The target is ADP-ribosylation/crystallin J1 from Pseudomonadota, possibly a single domain of it.

Target sequence: MSKQISDTVTLYRAVGPGQLKRIAESGWKKFPSRLHWQPYFYPMLHEAFARKIASEWNVQQSGVGYVLRFKVRKSYVERLPIYMVGGPEHTEYRIAANELPGFNDNIVGSIELMATYNEQPRQSLWKTAVAWA

Starting minibinder sequence: MRTEEEKEEKRREIEQFVRELVEFEKALNGKASFDQTLKFMKEKLEFLKSLNSDDVELLMQEVMNNPDLSEDMKSQFQFIFDQLNDDEEEEEEQ

Computed backbone of the complex, before any changes:
Amino acid sequence: MSKQISDTVTLYRAVGPGQLKRIAESGWKKFPSRLHWQPYFYPMLHEAFARKIASEWNVQQSGVGYVLRFKVRKSYVERLPIYMVGGPEHTEYRIAANELPGFNDNIVGSIELMATYNEQPRQSLWKTAVAWA
Amino acid sequence: MRTEEEKEEKRREIEQFVRELVEFEKALNGKASFDQTLKFMKEKLEFLKSLNSDDVELLMQEVMNNPDLSEDMKSQFQFIFDQLNDDEEEEEEQ
Repeated sequence: MSKQISDTVTLYRAVGPGQLKRIAESGWKKFPSRLHWQPYFYPMLHEAFARKIASEWNVQQSGVGYVLRFKVRKSYVERLPIYMVGGPEHTEYRIAANELPGFNDNIVGSIELMATYNEQPRQSLWKTAVAWA
Repeated sequence: MRTEEEKEEKRREIEQFVRELVEFEKALNGKASFDQTLKFMKEKLEFLKSLNSDDVELLMQEVMNNPDLSEDMKSQFQFIFDQLNDDEEEEEEQ
């Protein structure tokens, strides 16, 4: 009884505003489908990894980055391989795109917004804002 | 509504990007860290954002099937590039 309910793994994602909107529209329950050229969904095992992507990549791409935290049933991920992306603190699962609905069904509770990164207004932001416009 | 000249120019840009990625890994003796790869990709972000769906398919094929790139570099590229996905699915709906 209680052991299965308490056995979860905490995972992280960095997203931009478009995916955040779709997640919110789901009631904070599921991640959106992958595009046809995206063979995988990449949940990250470390919050610091997601913070790096959100603050460095997403902010540069769209001016804002979001860090999400969520829990998934341990029984779903415990037999899946963990991959390293350029170092031991950069670990992820790789969930096949056609298996994402099953992954979503194993999310426990709501997907939580943990952090928001924004580019600060400054002189360098004016040059960046022109590129965005 | 791209012209044939614009399509060919984009193909050349994709080919150039792939050559630069190969040379980037080679210059680091196949030992590119994630931070180094992320920096490389950030420098190319304007180009990467300019790609439409057909361009993305070609780029992914050219990188993932390239014999001169290590599996580690292919994995890093695929992961980082995947993080650009933010609303493309809405653009494809009619």

All structures and binding outcomes here are computed predictions, with no measured affinities behind them.

## Variant 1: Gln78 and Phe79

Editing Gln78 to Asp and Phe79 to Tyr, in the binder's fourth helix, is predicted to be strongly deleterious against the starting design, our reference. Phe79 nestles among target Tyr42, Met44, Phe49, Ile53, Val85 and Glu92. Tyrosine loses Phe49 and Val85, perhaps because its hydroxyl suits this largely nonpolar pocket poorly. Asp78 keeps the hydrogen bond to target Tyr42 but leaves Pro39.

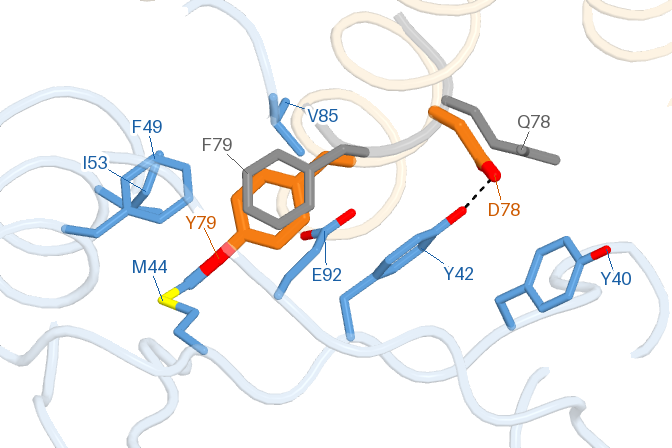
Phe79 to Tyr and Gln78 to Asp near target Tyr42, Phe49 and Val85, with old side chains gray, new ones orange and target residues blue. In every panel, a dashed line is a polar contact in that particular model; a bond that most other predictions lack is treated as absent in the text.

## Variant 2: Gln83 and Glu92

Binder edits Gln83 to Arg and Glu92 to Lys are predicted to be deleterious. Gln83 rests against target Ile53; arginine gives that up and, despite new hydrogen bonds, brings its positive charge near target Arg13, a plausible repulsion. Binder position 92 has no lasting contact either way.

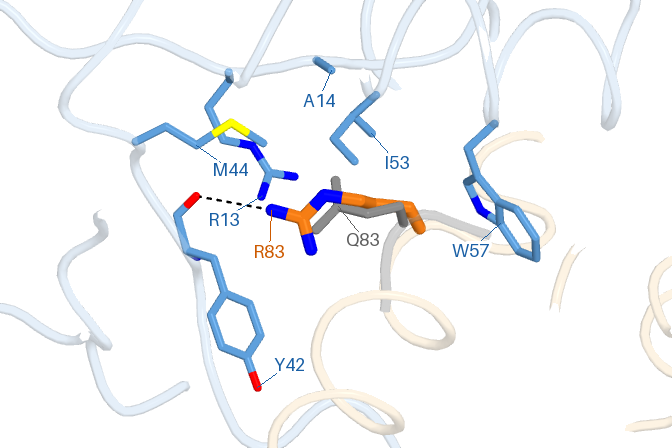
Gln83 to Arg beside target Arg13, Tyr42 and Ile53.

## Variant 3: Phe34 and Gln83

Combining Phe34 to Trp, in the binder's second helix, with Gln83 to Tyr is predicted to be strongly deleterious. Trp34 retains target Phe49, Lys52, Ile53, Val85 and His90, losing Gly86. Tyr83 adds packing and a hydrogen bond at target Arg13. The contacts offer no clear explanation, though binder Asp35 now approaches the like-charged target Glu56.

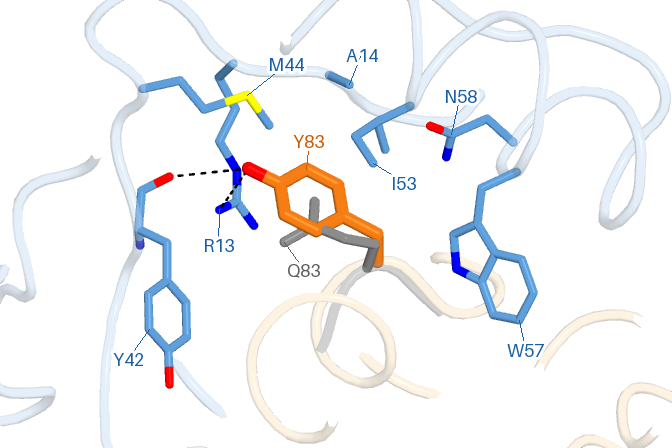
Gln83 to Tyr among target Arg13, Ala14, Met44 and Ile53.

## Variant 4: Lys42 and Asp82

The binder pair Lys42 to Gln and Asp82 to Met is predicted to be strongly deleterious. Gln42 still lies against target Trp57 and Gln60, but cannot form lysine's salt bridge to Glu56. Met82 trades aspartate's bonds to target Arg34 and Gln38 for nonpolar contact with Trp37. Either loss could matter.

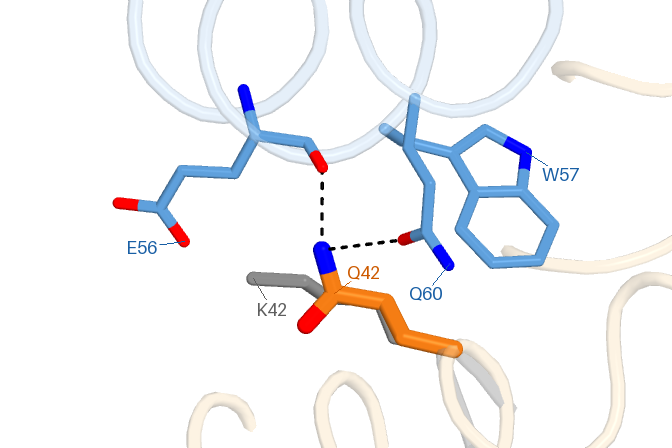
Lys42 to Gln facing target Glu56, Trp57 and Gln60.

## Variant 5: Asp35 and Met41

With Asp35 to Glu and Met41 to Phe in the binder's second helix, the effect is predicted to be strongly deleterious. Phe41 touches target Trp57 as methionine does. The longer Glu35 keeps its salt bridge to target Lys52 but nears target Glu56, which loses its bridge to binder Lys42. Disturbed charge pairing is a possible cause.

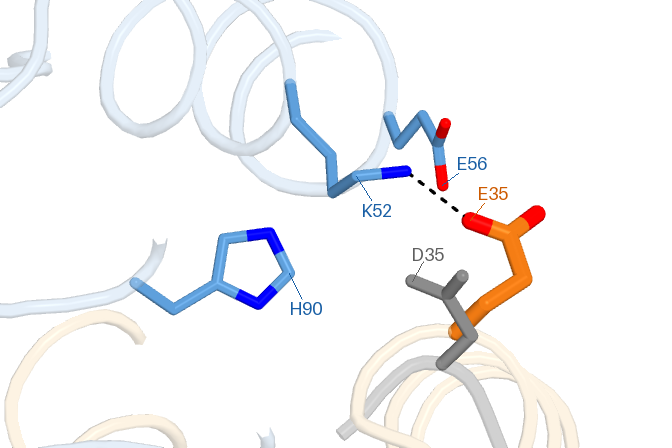
Asp35 to Glu near target Lys52 and Glu56.

## Variant 6: Glu57 and Glu92

Binder edits Glu57 to Pro and Glu92 to Pro are predicted to be neutral. Glu57, in the third helix, gives up a hydrogen bond to target His36, which therefore seems dispensable. Loop position 92 stays out of lasting contact. The reference is unchanged.

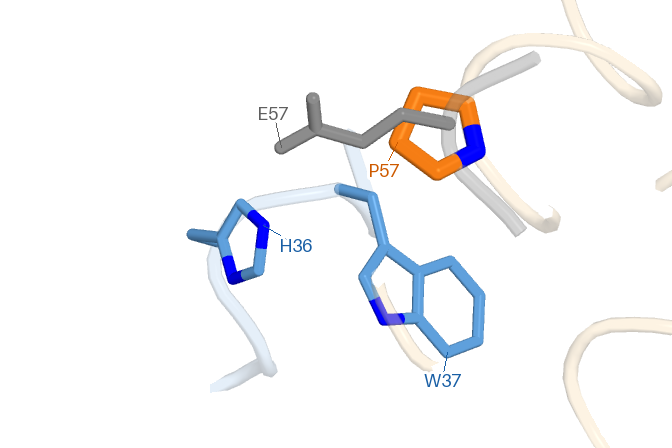
Glu57 to Pro next to target His36 and Trp37.

## Variant 7: Gln76 and Phe79

Changing binder Gln76 to Val and Phe79 to Met is predicted to be deleterious. Val76 preserves contact with target Val85. Met79 holds target Phe49 and Ile53 but loses Tyr42, Met44, Val85 and Glu92, suggesting that a slender chain cannot fill the pocket as the ring does.

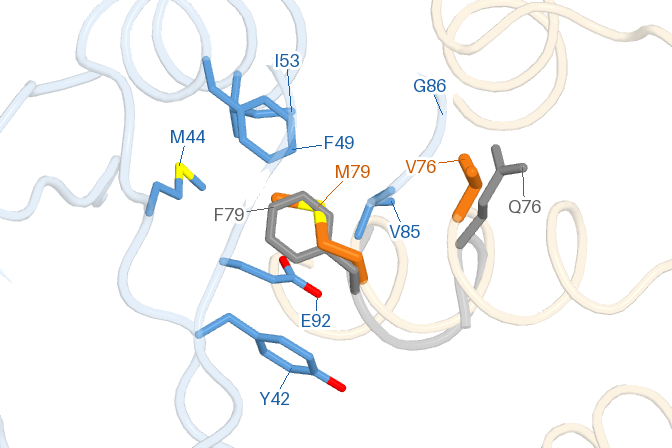
Phe79 to Met and Gln76 to Val among target Tyr42, Phe49, Ile53 and Val85.

## Variant 8: Phe79 and Asp87

The binder combination Phe79 to Trp and Asp87 to Gln is predicted to be deleterious. Tryptophan keeps all of phenylalanine's partners and adds a hydrogen bond to target Glu92. However, binder Leu38 loses target Lys52 and Glu56, so the larger ring may displace the second helix. In the tail, Gln87 leaves target Gly18 and only grazes Leu35.

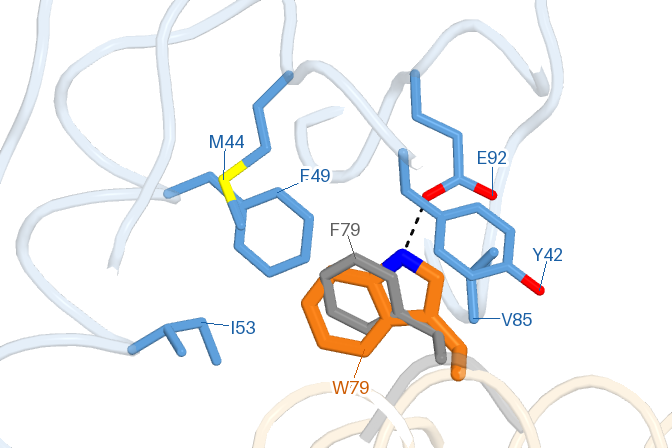
Phe79 to Trp surrounded by target Tyr42, Met44, Phe49 and Glu92.

## Variant 9: Asp82 and Leu84

Together, binder edits Asp82 to Asn and Leu84 to Glu are predicted to be neutral and are not kept. Asn82 loses the salt bridge to target Arg34, yet its backbone hydrogen-bonds to Arg34 and Gln38. Glu84 leaves target Trp57 but bonds to Gln61. A charge at position 82 appears optional.

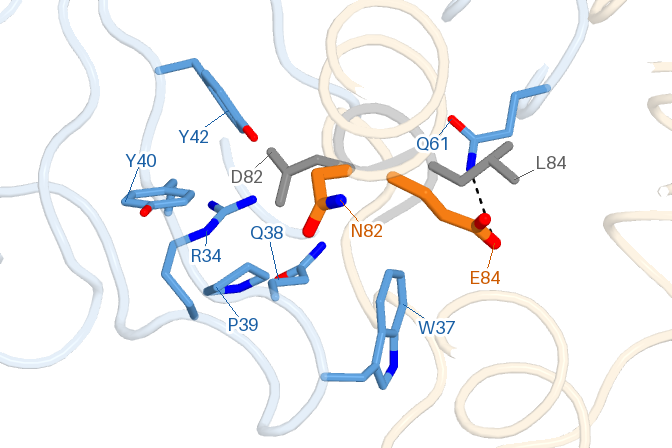
Asp82 to Asn and Leu84 to Glu near target Arg34, Gln38 and Gln61.

## Variant 10: Leu45 and Glu89

Shortening binder Leu45 to Val and Glu89 to Asp is predicted to be deleterious. Leu45, in the second helix, spans target Trp57, Gln60 and Gln61, whereas valine reaches only Trp57. In the tail, Asp89 loses the salt bridge to target Arg22. Lost reach at either site could be responsible.

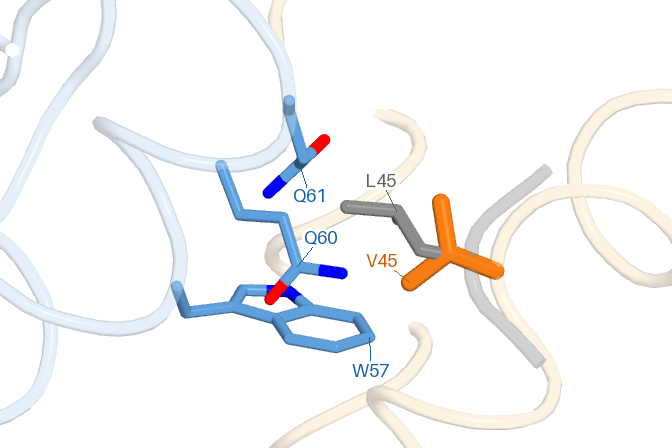
Leu45 to Val opposite target Trp57, Gln60 and Gln61.

## Variant 11: Phe34 and Leu48

Binder edits Phe34 to Thr and Leu48 to Ala are predicted to be deleterious. Threonine hydrogen-bonds to target Val85, Gly86 and His90 but abandons Phe49, Lys52 and Ile53; polar bonds may be poor compensation for a buried ring. Ala48 loses leucine's faint contact with target Trp57.

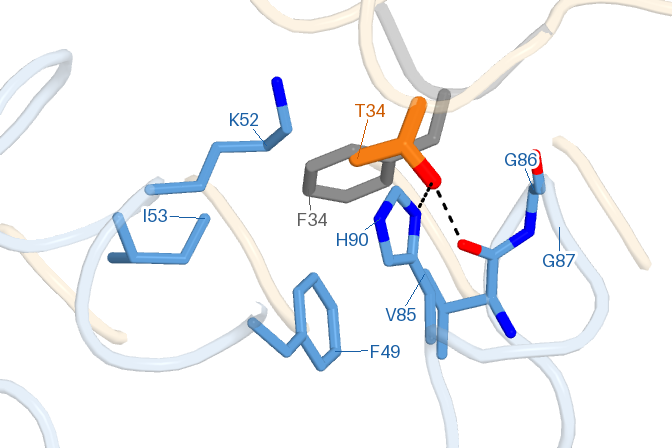
Phe34 to Thr near target Phe49, Val85, Gly86 and His90.

## Variant 12: Met41 and Leu45

For binder edits Met41 to Gln and Leu45 to Lys, the outcome is predicted to be strongly deleterious. Both original residues cover target Trp57, and neither replacement does: Gln41 disengages, and Lys45 touches only target Gln61. That broad indole ring probably needs nonpolar neighbours.

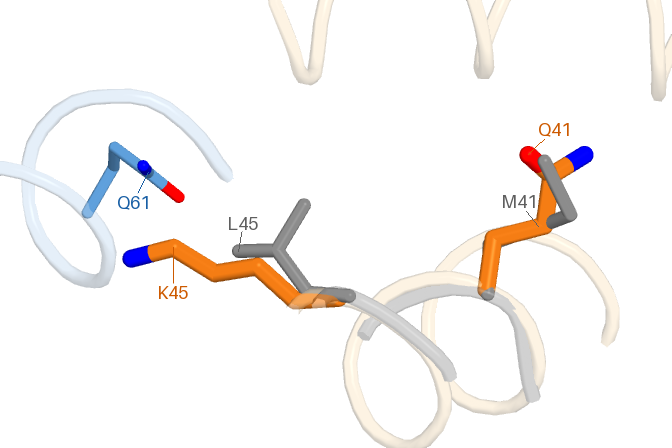
Leu45 to Lys and Met41 to Gln with target Gln61, the old binder overlaid on the new pose.

## Variant 13: Asp82 and Glu89

Editing binder Asp82 to Glu and Glu89 to Leu is predicted to be neutral, so the reference stands. Glu82 keeps its backbone bond to target Gln38, and Leu89 moves to target Trp37. The salt bridges to target Arg34 and Arg22 both vanish at no evident cost, pointing toward Val45 as the likelier liability in variant 10.

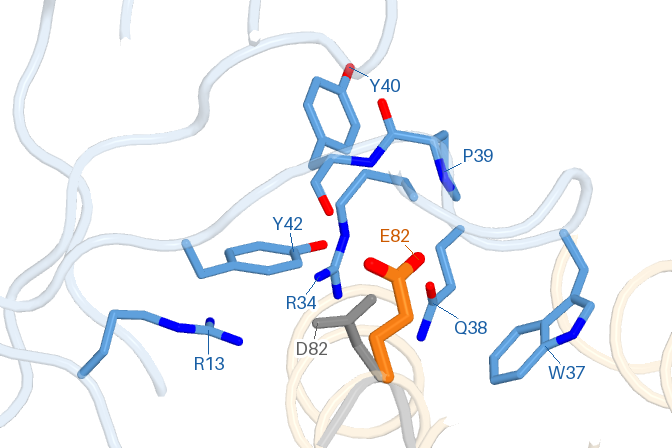
Asp82 to Glu beside target Arg34, Gln38 and Tyr42.

## Variant 14: Phe34 and Phe79

The binder pair Phe34 to Tyr and Phe79 to Ile is predicted to be strongly deleterious. Tyr34 keeps most of its partners but loses target Val85. Ile79 loses target Met44, Phe49 and Ile53, probably leaving the pocket underfilled. Binder Lys42 also loses its salt bridge to target Glu56.

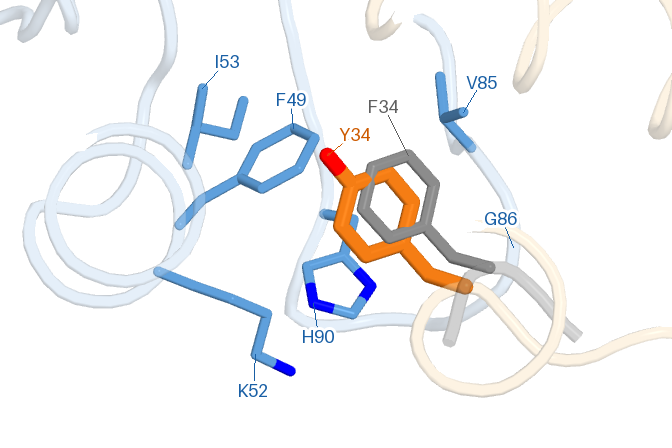
Phe34 to Tyr among target Phe49, Lys52, Ile53 and His90.

## Variant 15: Val56 and Asn85

Binder edits Val56 to Met and Asn85 to Glu are predicted to be beneficial, and this variant becomes the reference. Met56, in the third helix, touches target Trp37 as valine does. Asn85, just past the fourth helix, only brushes target Leu35 and Gln38, while glutamate hydrogen-bonds to Gln19 and the Gly16 backbone. A carboxylate suits the start of a helix like this one, so it may supply the gain, though neither edit is tested alone.

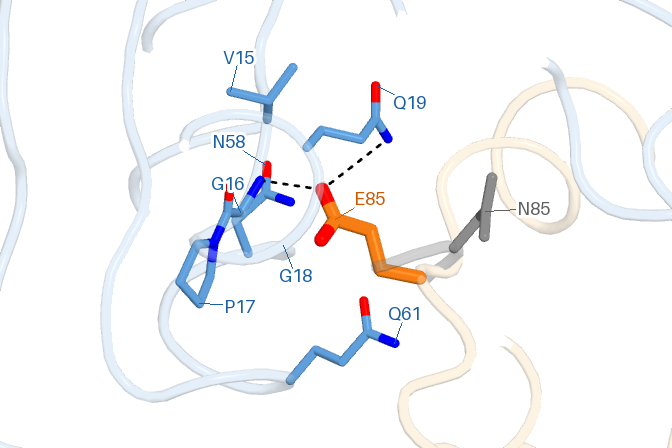
Asn85 to Glu near target Gly16, Gln19 and Gln61.

## Variant 16: Leu45 and Glu93

On the new reference, binder edits Leu45 to Met and Glu93 to Asn are predicted to be beneficial, and both carry forward. Met45 keeps target Trp57, Gln60 and Gln61, and binder Leu48 now settles against Trp57. A long, flexible, nonpolar chain may fit better here. Position 93 has no lasting contact before or after, though its contribution cannot be excluded.

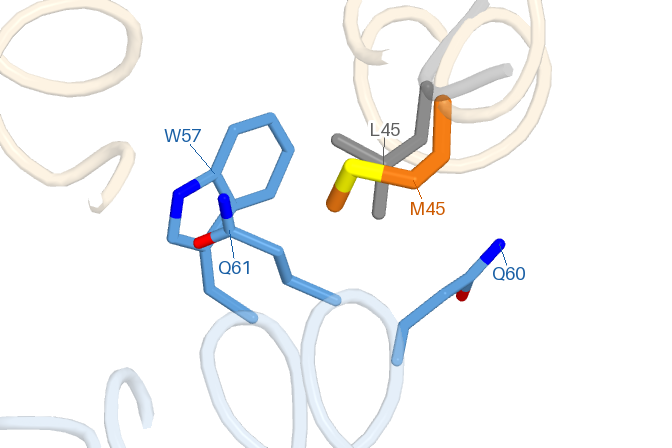
Leu45 to Met against target Trp57, Gln60 and Gln61.

## Variant 17: Gln76 and Glu89

Adding binder edits Gln76 to Arg and Glu89 to Ser is predicted to be neutral, and neither is kept. Arg76 lies against target Val85, where the reference's glutamine only skims Gly86. Neither residue at position 89 engages the target steadily.

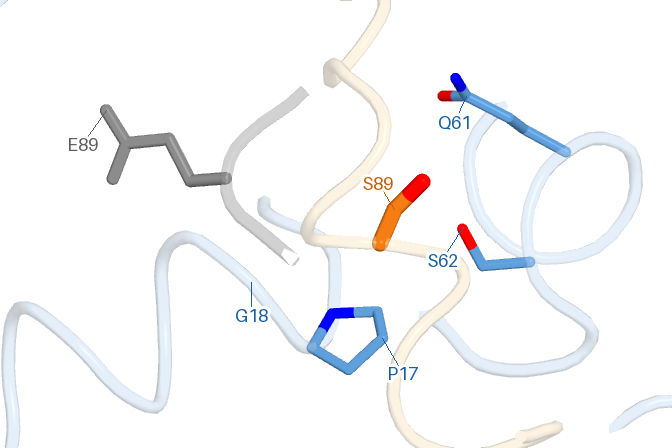
Glu89 to Ser with target Pro17, Gly18 and Gln61, the old binder overlaid on the new pose.

## The design and its target

The best design overall is variant 16, carrying Leu45 to Met, Val56 to Met, Asn85 to Glu and Glu93 to Asn. It is predicted to bind better than the start, with a confidently modelled interface.

Final sequence: MRTEEEKEEKRREIEQFVRELVEFEKALNGKASFDQTLKFMKEKMEFLKSLNSDDMELLMQEVMNNPDLSEDMKSQFQFIFDQLEDDEEEEENQ

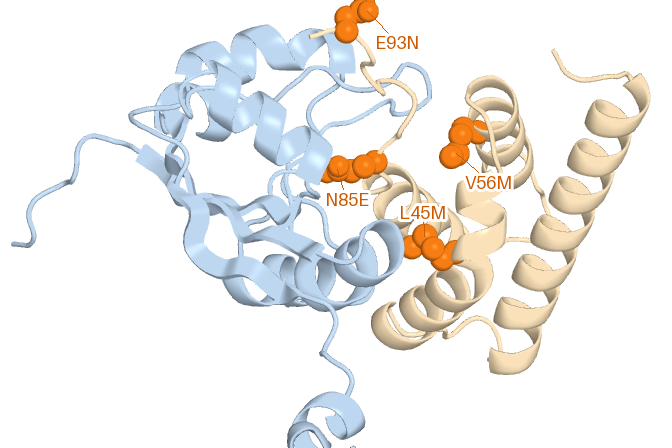
The final complex, with the target pale blue, the binder pale orange and side chains that differ from the start as orange spheres.

Because edits come in pairs, preferences at single positions remain inferences. The predictions favor phenylalanine at binder positions 34 and 79, against the nonpolar surface around target Phe49, Ile53 and Val85. They favor nonpolar cover for target Trp57 from binder Leu38, Met41, Met45, Leu48 and Ile80, and methionine at 56 against target Trp37.

Among polar contacts, they favor binder Asp35 with target Lys52, binder Lys42 with target Glu56, and binder Glu85 bonding to target Gly16, Gly18 and Gln19. Binder position 82 tolerates Asp, Asn or Glu, each keeping a backbone bond to target Gln38, while the far tail seems to matter little.

The predictions argue against replacing either phenylalanine, placing short or charged residues at binder position 45, enlarging binder Gln83, and bringing like charges near target Arg13 or Glu56.